The target was a nuclear transport factor 2 family protein from Pseudorhodoplanes sp., possibly a single domain of it. Its site combined strand residues such as Leu37 and Val48, a helical stretch from Thr54 to Leu63, and a further helix and loop running from Thr125 to Pro134.

Target sequence: MTREQMLDAMGAAYAARVSGDVDRILAIFAPDAKFALNAAPPQTSVAVATEGSTGMRAALTQLVNAFEFQKLDVIDSVVEGSKAAIRIRFTVKARATGKIGVTEALDLIEFRDGKIASYTQFLDTAIADRLMMPSSASA

The starting design was a helical minibinder of 69 residues: KLSFFLIIFKYLLKAIRFLDDDDDEFDKKLEELKKEFKEEIKDFSGKERKALLKYFKAIVKFVKKLKNQ

This is the structural model for those sequences.
Amino acid sequence: MTREQMLDAMGAAYAARVSGDVDRILAIFAPDAKFALNAAPPQTSVAVATEGSTGMRAALTQLVNAFEFQKLDVIDSVVEGSKAAIRIRFTVKARATGKIGVTEALDLIEFRDGKIASYTQFLDTAIADRLMMPSSASA
Amino acid sequence: KLSFFLIIFKYLLKAIRFLDDDDDEFDKKLEELKKEFKEEIKDFSGKERKALLKYFKAIVKFVKKLKNQ
Repeated sequence: MTREQMLDAMGAAYAARVSGDVDRILAIFAPDAKFALNAAPPQTSVAVATEGSTGMRAALTQLVNAFEFQKLDVIDSVVEGSKAAIRIRFTVKARATGKIGVTEALDLIEFRDGKIASYTQFLDTAIADRLMMPSSASA
Repeated sequence: KLSFFLIIFKYLLKAIRFLDDDDDEFDKKLEELKKEFKEEIKDFSGKERKALLKYFKAIVKFVKKLKNQ
């Protein structure tokens, strides 16, 4: 894949995420792709990953249900070989609380045979936590 | 102190792995996971624990729905 092809594929993935279309998101991923958020060793780490189509569909479905992305911009990108690093800025609503915030993430992507083989996102968990917590002033 | 988001995502992924089990083993593992979750969040404030438990119940509901498909 060329640089332009990789960035176009990620643009399609981001558009699918904004629309909440899990089938369109998955269509860009290899069926055996690795998906991770803030993944870090060791075994007691809070960072977790999933592998395979069934687990990835379930995880993506729940993320889309829990967090609505409303506006997403690609801020920076670096491509080398089959790998891309993409910085995004997006508006996110936590559906459980209705809280909205603007945050950034860094995506590390590796492509294989025209599909995403590995996707690791590093996100700001402090903002995610604030959005997830209900306001104290509930009657 | 661990991120609420990462705790919830960790337990989502643990529960998703149970989809490959038969119904009796699935139910047993979910009950064990609930006990594990309560222990993991025991040092959070009462308000924080209540919110985390609500998210965990939503995970259990979601995974049970998938199991019945």

All structures and outcomes here were computed by a structure prediction model, and real binding may differ. Each step mutated the running best and was compared with it.

The first step was Leu13Ile + Tyr55Leu + Phe62Tyr. The binder's Leu13 had rested on target Val48, Ala49 and Thr50, and its Phe62 on Ala58, Thr61 and Gln62. Its Tyr55 had touched target Ala96 and Met132 and hydrogen-bonded to the Met132 backbone. The variant was predicted to fall far below the starting design. Ile13 lost target Ala49, Leu55 only grazed Met132, and Tyr62 kept just Gln62. Packing thinned at every mutated position, so no single mutation could be blamed.

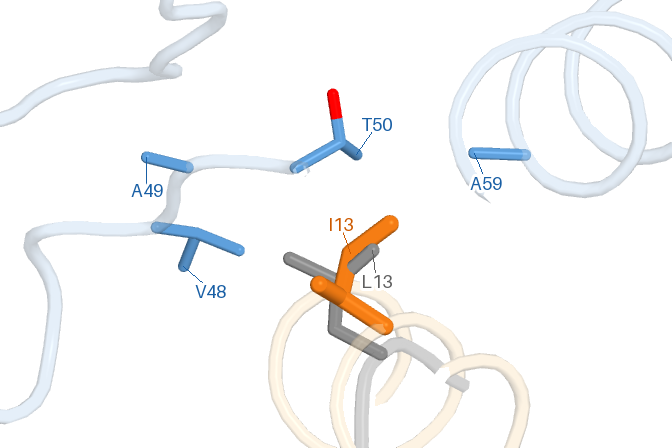
Leu13Ile near target Val48, Ala49 and Thr50, with the old side chain gray, the new one orange and target residues blue. The close-ups each come from a single predicted structure, whose polar contacts are dashed; only those that persist from model to model count as bonds in the text.

Next, Tyr55Met alone replaced the binder tyrosine that had spanned target Ala96 and Met132. The predicted effect on binding was impairment. Methionine still met target Met132, but the Ala96 contact and the hydrogen bond were gone. A flexible chain with no hydroxyl probably covered this patch less well than the broad ring.

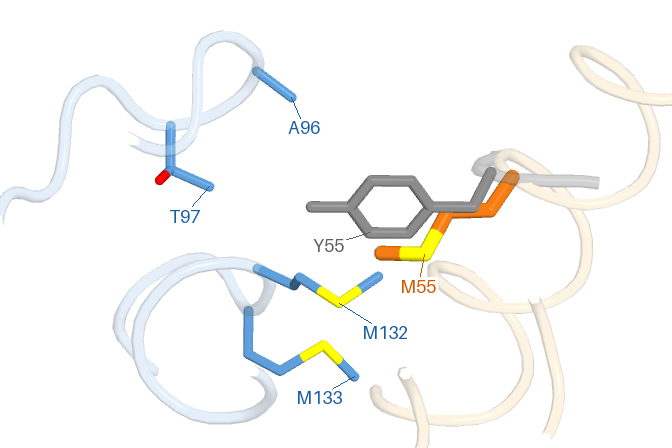
Tyr55Met beside target Ala96, Met132 and Met133.

Lys10Arg + Leu13Phe + Phe62Leu changed two binder residues that touched target Val48, along with the ring lying against the target's Ala58 helix. The modelled interaction roughly matched that of the running best, which was retained. Arg10 turned to target Val46, Phe13 kept the leucine's partners and added Ala59, and Leu62 preserved the old ring's contacts. Both hydrophobic positions apparently had some latitude in size.

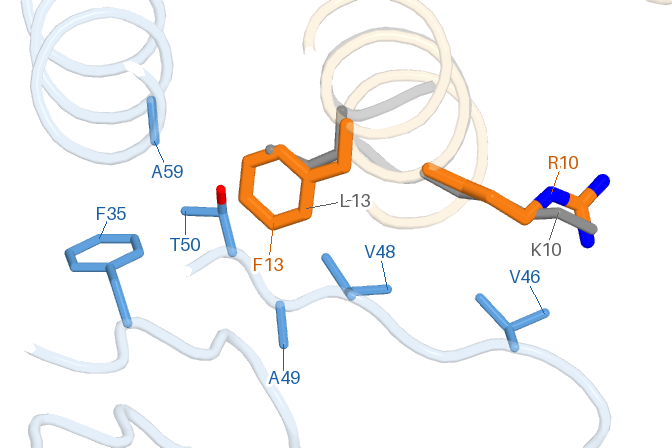
Leu13Phe and Lys10Arg near target Val46, Val48, Thr50 and Ala59.

Phe4Leu altered a binder residue that had lain against target Asp129 and Met133, with its backbone hydrogen-bonded to Asp129. The prediction was for tighter binding, and this variant became the running best. Leucine kept the same partners and the hydrogen bond, so the contacts did not explain the gain. It may simply have suited the start of the binder's first helix better, since leucine readily adopts a helical shape.

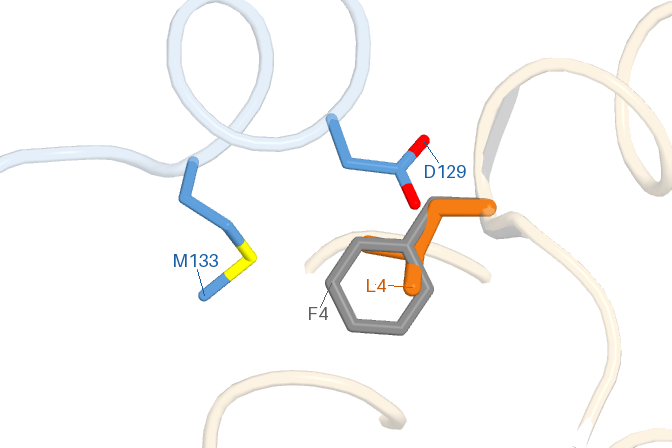
Phe4Leu next to target Asp129 and Met133.

Then came Lys1Gly + Ile16Val + Phe62Leu. Binder Lys1 had no lasting target contact, Ile16 had touched target Gly55, Ala58 and Ala59, and Phe62 lay along the same helix. In the model, the variant underperformed the running best. Gly1 stayed free and Leu62 kept the old contacts, while Val16 only brushed target Gly55 and Ala58. Shortening two side chains may have loosened the fit there, although neither was tested alone.

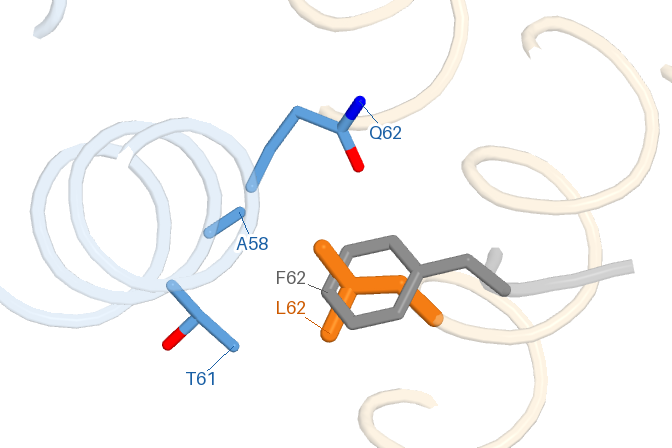
Phe62Leu against target Ala58, Thr61 and Gln62.

Phe5Met + Leu6Asn came next. Binder Phe5 had filled a hydrophobic pocket of target Leu37, Leu63, Phe67, Leu123, Ala128 and Met132, with a backbone hydrogen bond to Asp129. Binder Leu6 had touched target Asn38, Gln43 and Thr125. What followed for predicted binding was severe impairment. The binder took a different pose, with Met5 near target Ala105, Leu106 and Phe122 and Asn6 hydrogen-bonded to Arg87. Removing the ring and making its neighbor polar probably undid the anchoring in the original pocket.

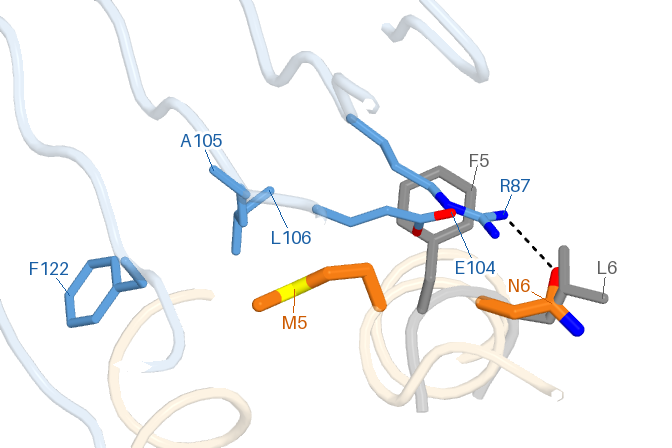
Phe5Met and Leu6Asn near target Arg87, Ala105, Leu106 and Phe122, with the two designs superimposed.

Phe5Val + Phe9Gly + Glu48Asp changed the same pocket residue, together with binder Phe9, which had met target Phe35, Leu37 and Leu63, and binder Glu48, which had met Met133. The computed interaction was far weaker than that of the running best. The model could not place the binder reliably, so no new contacts could be read. The likely cause was the loss of two large hydrophobic rings, perhaps compounded by glycine's tendency to destabilize helices.

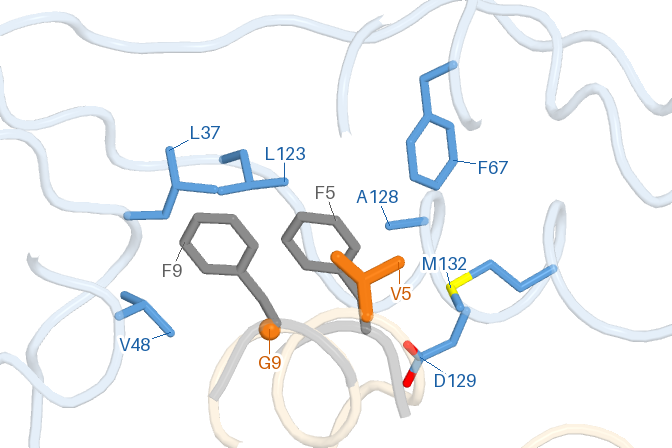
Phe5Val and Phe9Gly, overlaid near target Leu37, Val48, Phe67 and Leu123.

In Leu4Asn + Leu13Ser + Lys47Glu, binder Leu4 had touched target Asp129 and Met133, Leu13 the strand from Val48 to Thr50, and Lys47 Met133. Predicted binding was far looser, again without a trustworthy pose. Small polar residues are poor at covering nonpolar surface, which made the two leucine replacements plausible culprits, though the combination could not prove it.

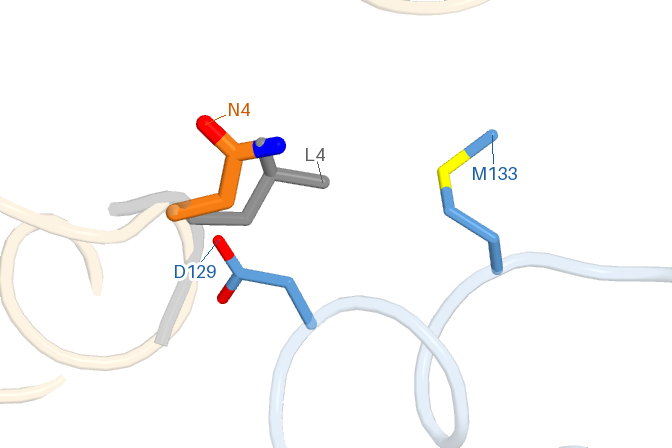
Leu4Asn, overlaid beside target Asp129 and Met133.

The next step assessed Phe9Met + Lys10Arg + Phe62Leu. Binder Phe9 had sat against target Phe35, Leu37 and Leu63, Lys10 had only skimmed Val48, and Phe62 had touched Ala58, Thr61 and Gln62. The variant was predicted to outperform the running best, and all three mutations were carried forward. Met9 gave up target Phe35 but kept Leu37 and Leu63 and reached Val48 and Ala59. Arg10 lay against target Val46 and hydrogen-bonded to the Ser45 backbone. Leu62 lost target Ala58, which binder Leu12 now touched. Methionine's adaptable shape and arginine's long reach may have worked together, since the earlier variant with Arg10 and Leu62 had shown no predicted gain.

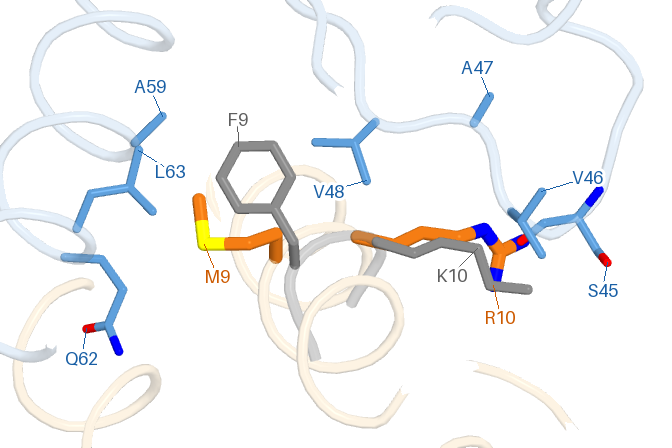
Phe9Met and Lys10Arg among target Ser45, Val46, Val48, Ala59 and Leu63.

Ser3Asn + Leu12Tyr + Lys47His followed. Binder Ser3 had touched target Thr125 and hydrogen-bonded to Asp129, and Leu12 had rested on Ala58 and Gln62. Binder Lys47 had lain along target Met133 and Pro134, bonding to the latter's backbone. The modelled result was a large impairment. Asn3 lost target Thr125 but bonded to Asp129 through its backbone, His47 scarcely reached Met133, and Tyr12 gained a hydrogen bond to the Ala58 backbone. Meanwhile binder Met9, Arg10 and Leu13 lost target Leu37, Val46 and Val48, respectively. The bulky tyrosine may have pushed the first helix off the target's strands, a cost that a new hydrogen bond would not necessarily repay.

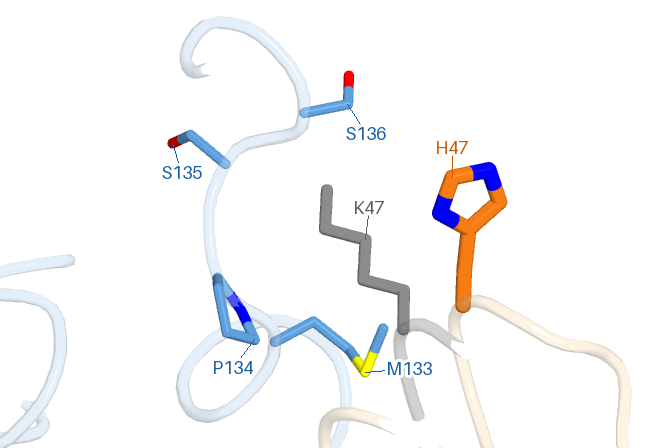
Lys47His near target Met133 and Pro134.

Asp20Glu lengthened a binder loop residue that had no stable contact with the target. The computed interaction matched that of the running best, and the mutation was not kept. Glutamate carried the same charge and also stayed clear of the target, so there was little to change.

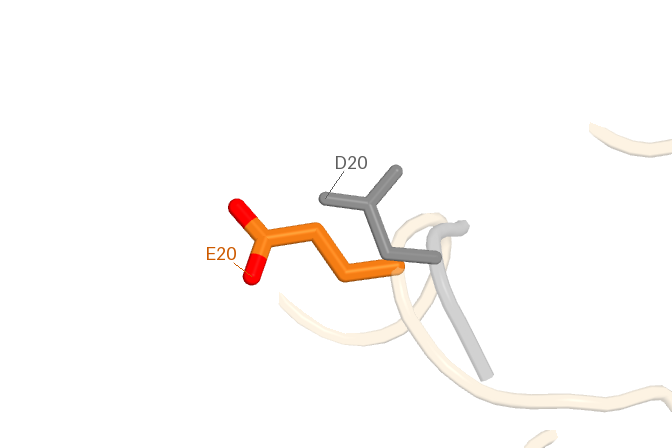
Asp20Glu, with no target residue close enough to be drawn.

Ile16Val + Lys47Glu changed binder Ile16, by then touching only target Ala58, and the lysine bonded to the target's Pro134 backbone. The variant was predicted to bind more tightly and became the running best. Val16 lightly touched target Thr54, Gly55 and Ala58, and binder Leu13 gained Gly55. Glu47 lost the hydrogen bond and merely grazed target Met133. These contacts did not clearly explain the gain. Both mutations had appeared in poorer variants, a reminder that a combined result is no verdict on each of its parts.

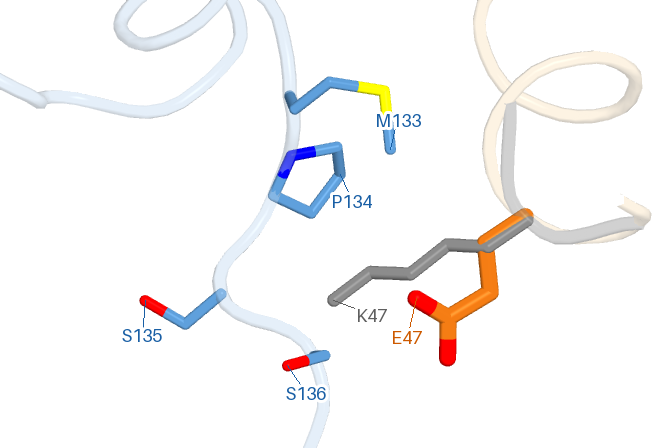
Lys47Glu near target Met133 and Pro134.

Phe5Ser changed only the binder ring seated among target Leu37, Leu63, Phe67 and Leu123. By prediction, the variant badly underperformed the running best. The pose shifted, Ser5 made only a glancing contact with target Arg87, and binder Met9 and Leu13 lost partners on the strands. Serine is too small and polar to fill such a pocket. This isolated mutation was the clearest evidence that Phe5 anchored the modelled interface.

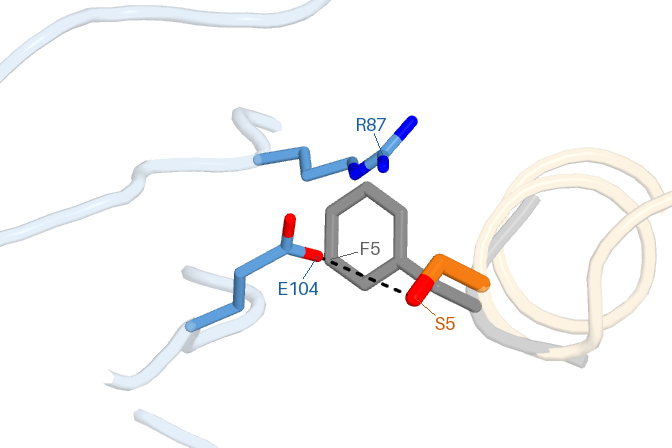
Phe5Ser near target Arg87 and Glu104, with the two designs superimposed.

In Lys34Glu + Ala51Val + Lys54Met, neither binder lysine had held a target contact, and Ala51 had only brushed target Met133 and Pro134. No net effect on binding was predicted, so the running best stood. Glu34 remained free, Val51 met target Met132 and Met133, and Met54 reached Ala96. However, binder Tyr55 lost its Ala96 contact and its hydrogen bond. The new hydrophobic contacts seemed to substitute for the tyrosine's instead of adding to them.

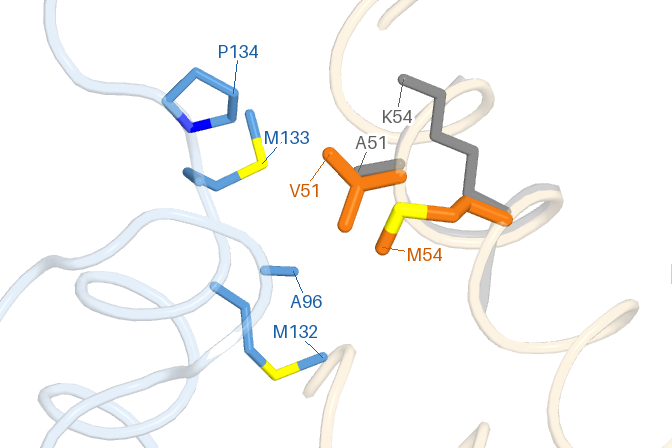
Ala51Val and Lys54Met near target Ala96, Met132 and Met133.

Asp20Glu + Asp22Ser + Lys65Glu changed two binder loop residues and one in its third helix, none in sustained contact with the target. The expected interaction was about as strong as that of the running best, which stayed in place. The new residues also lay off the interface, probably why the altered charges mattered so little.

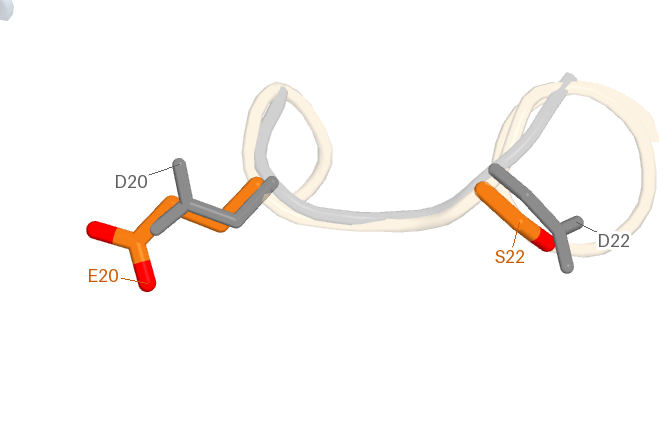
Asp20Glu and Asp22Ser, with no target residue near enough to show.

Asp20Glu was then tried alone on the current running best, where the binder's aspartate still made no firm target contact. Predicted binding was essentially indistinguishable, and the mutation was dropped. Glutamate again found no partner, consistent with a position outside the interface.

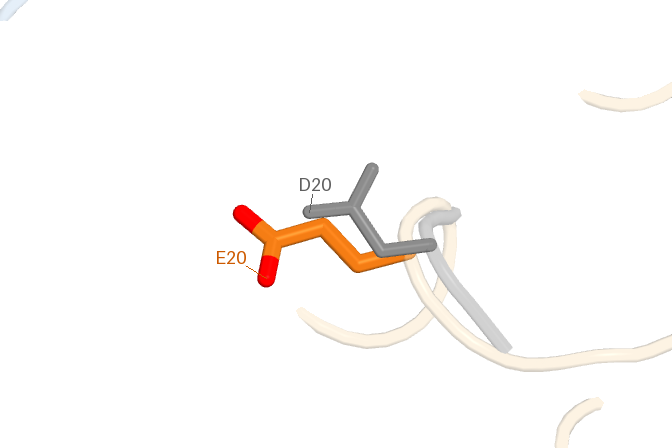
Asp20Glu, with no target residue within drawing range.

Leu2Pro + Phe26Met replaced a binder loop leucine that had just grazed target Val46 and a second-helix phenylalanine away from the target. In the model, the variant performed like the running best and was not adopted. Neither new residue held a target contact, although binder Leu66 picked up target Arg57. The leucine's faint contact had apparently contributed little.

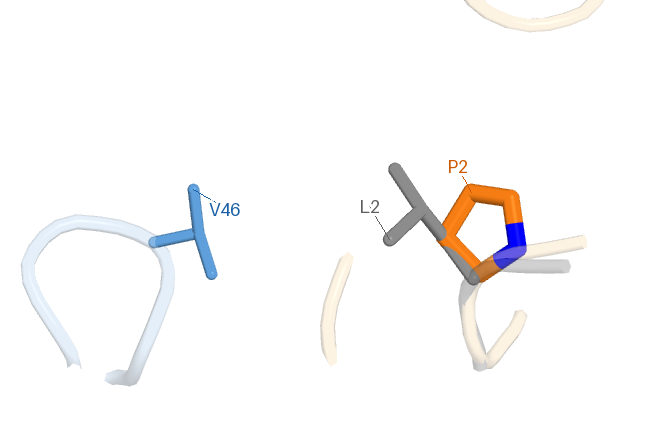
Leu2Pro near target Val46.

The overall best design carried Phe4Leu + Phe9Met + Lys10Arg + Ile16Val + Lys47Glu + Phe62Leu. Its interface was confidently modelled, and it was predicted to bind far better than the start.

Final sequence: KLSLFLIIMRYLLKAVRFLDDDDDEFDKKLEELKKEFKEEIKDFSGEERKALLKYFKAIVKLVKKLKNQ

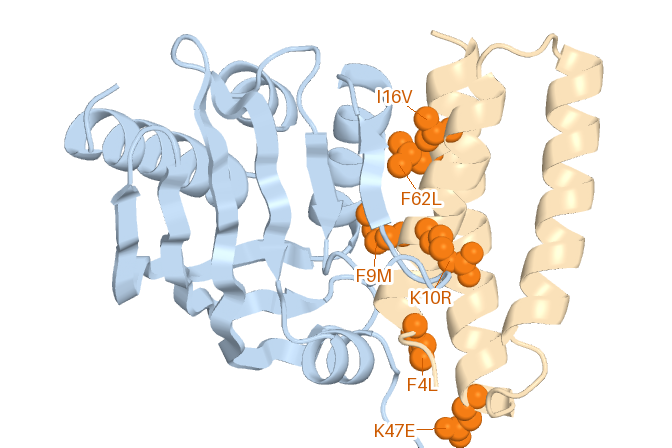
The whole final complex, with the target pale blue, the binder pale orange and side chains that differ from the start as orange spheres.

For this target, the predictions favored a first helix with a continuous hydrophobic face. Above all, they favored phenylalanine at binder position 5, filling the pocket around target Leu37, Leu63, Phe67 and Leu123. Binder Ser3 and the backbone at positions 4 and 5 hydrogen-bonded to target Asp129, and leucine was preferred to phenylalanine at position 4. Leucines at binder positions 6, 12 and 13 covered target Thr125, the Ala58 helix and the Val48 strand, with phenylalanine apparently tolerated at 13. Binder Met9 and Arg10, favored as part of a combination, extended the interface toward target Val48 and the Ser45 backbone.

On the binder's third helix, the predictions preferred tyrosine at position 55, against target Ala96 and Met132, while leucine sufficed at 62, beside target Thr61 and Gln62. They argued against shrinking Phe5 or putting methionine at 55 and, less directly, against glycine at 9, tyrosine at 12 and small polar residues at 4, 6 and 13. Steps confined to residues away from the target brought no predicted benefit.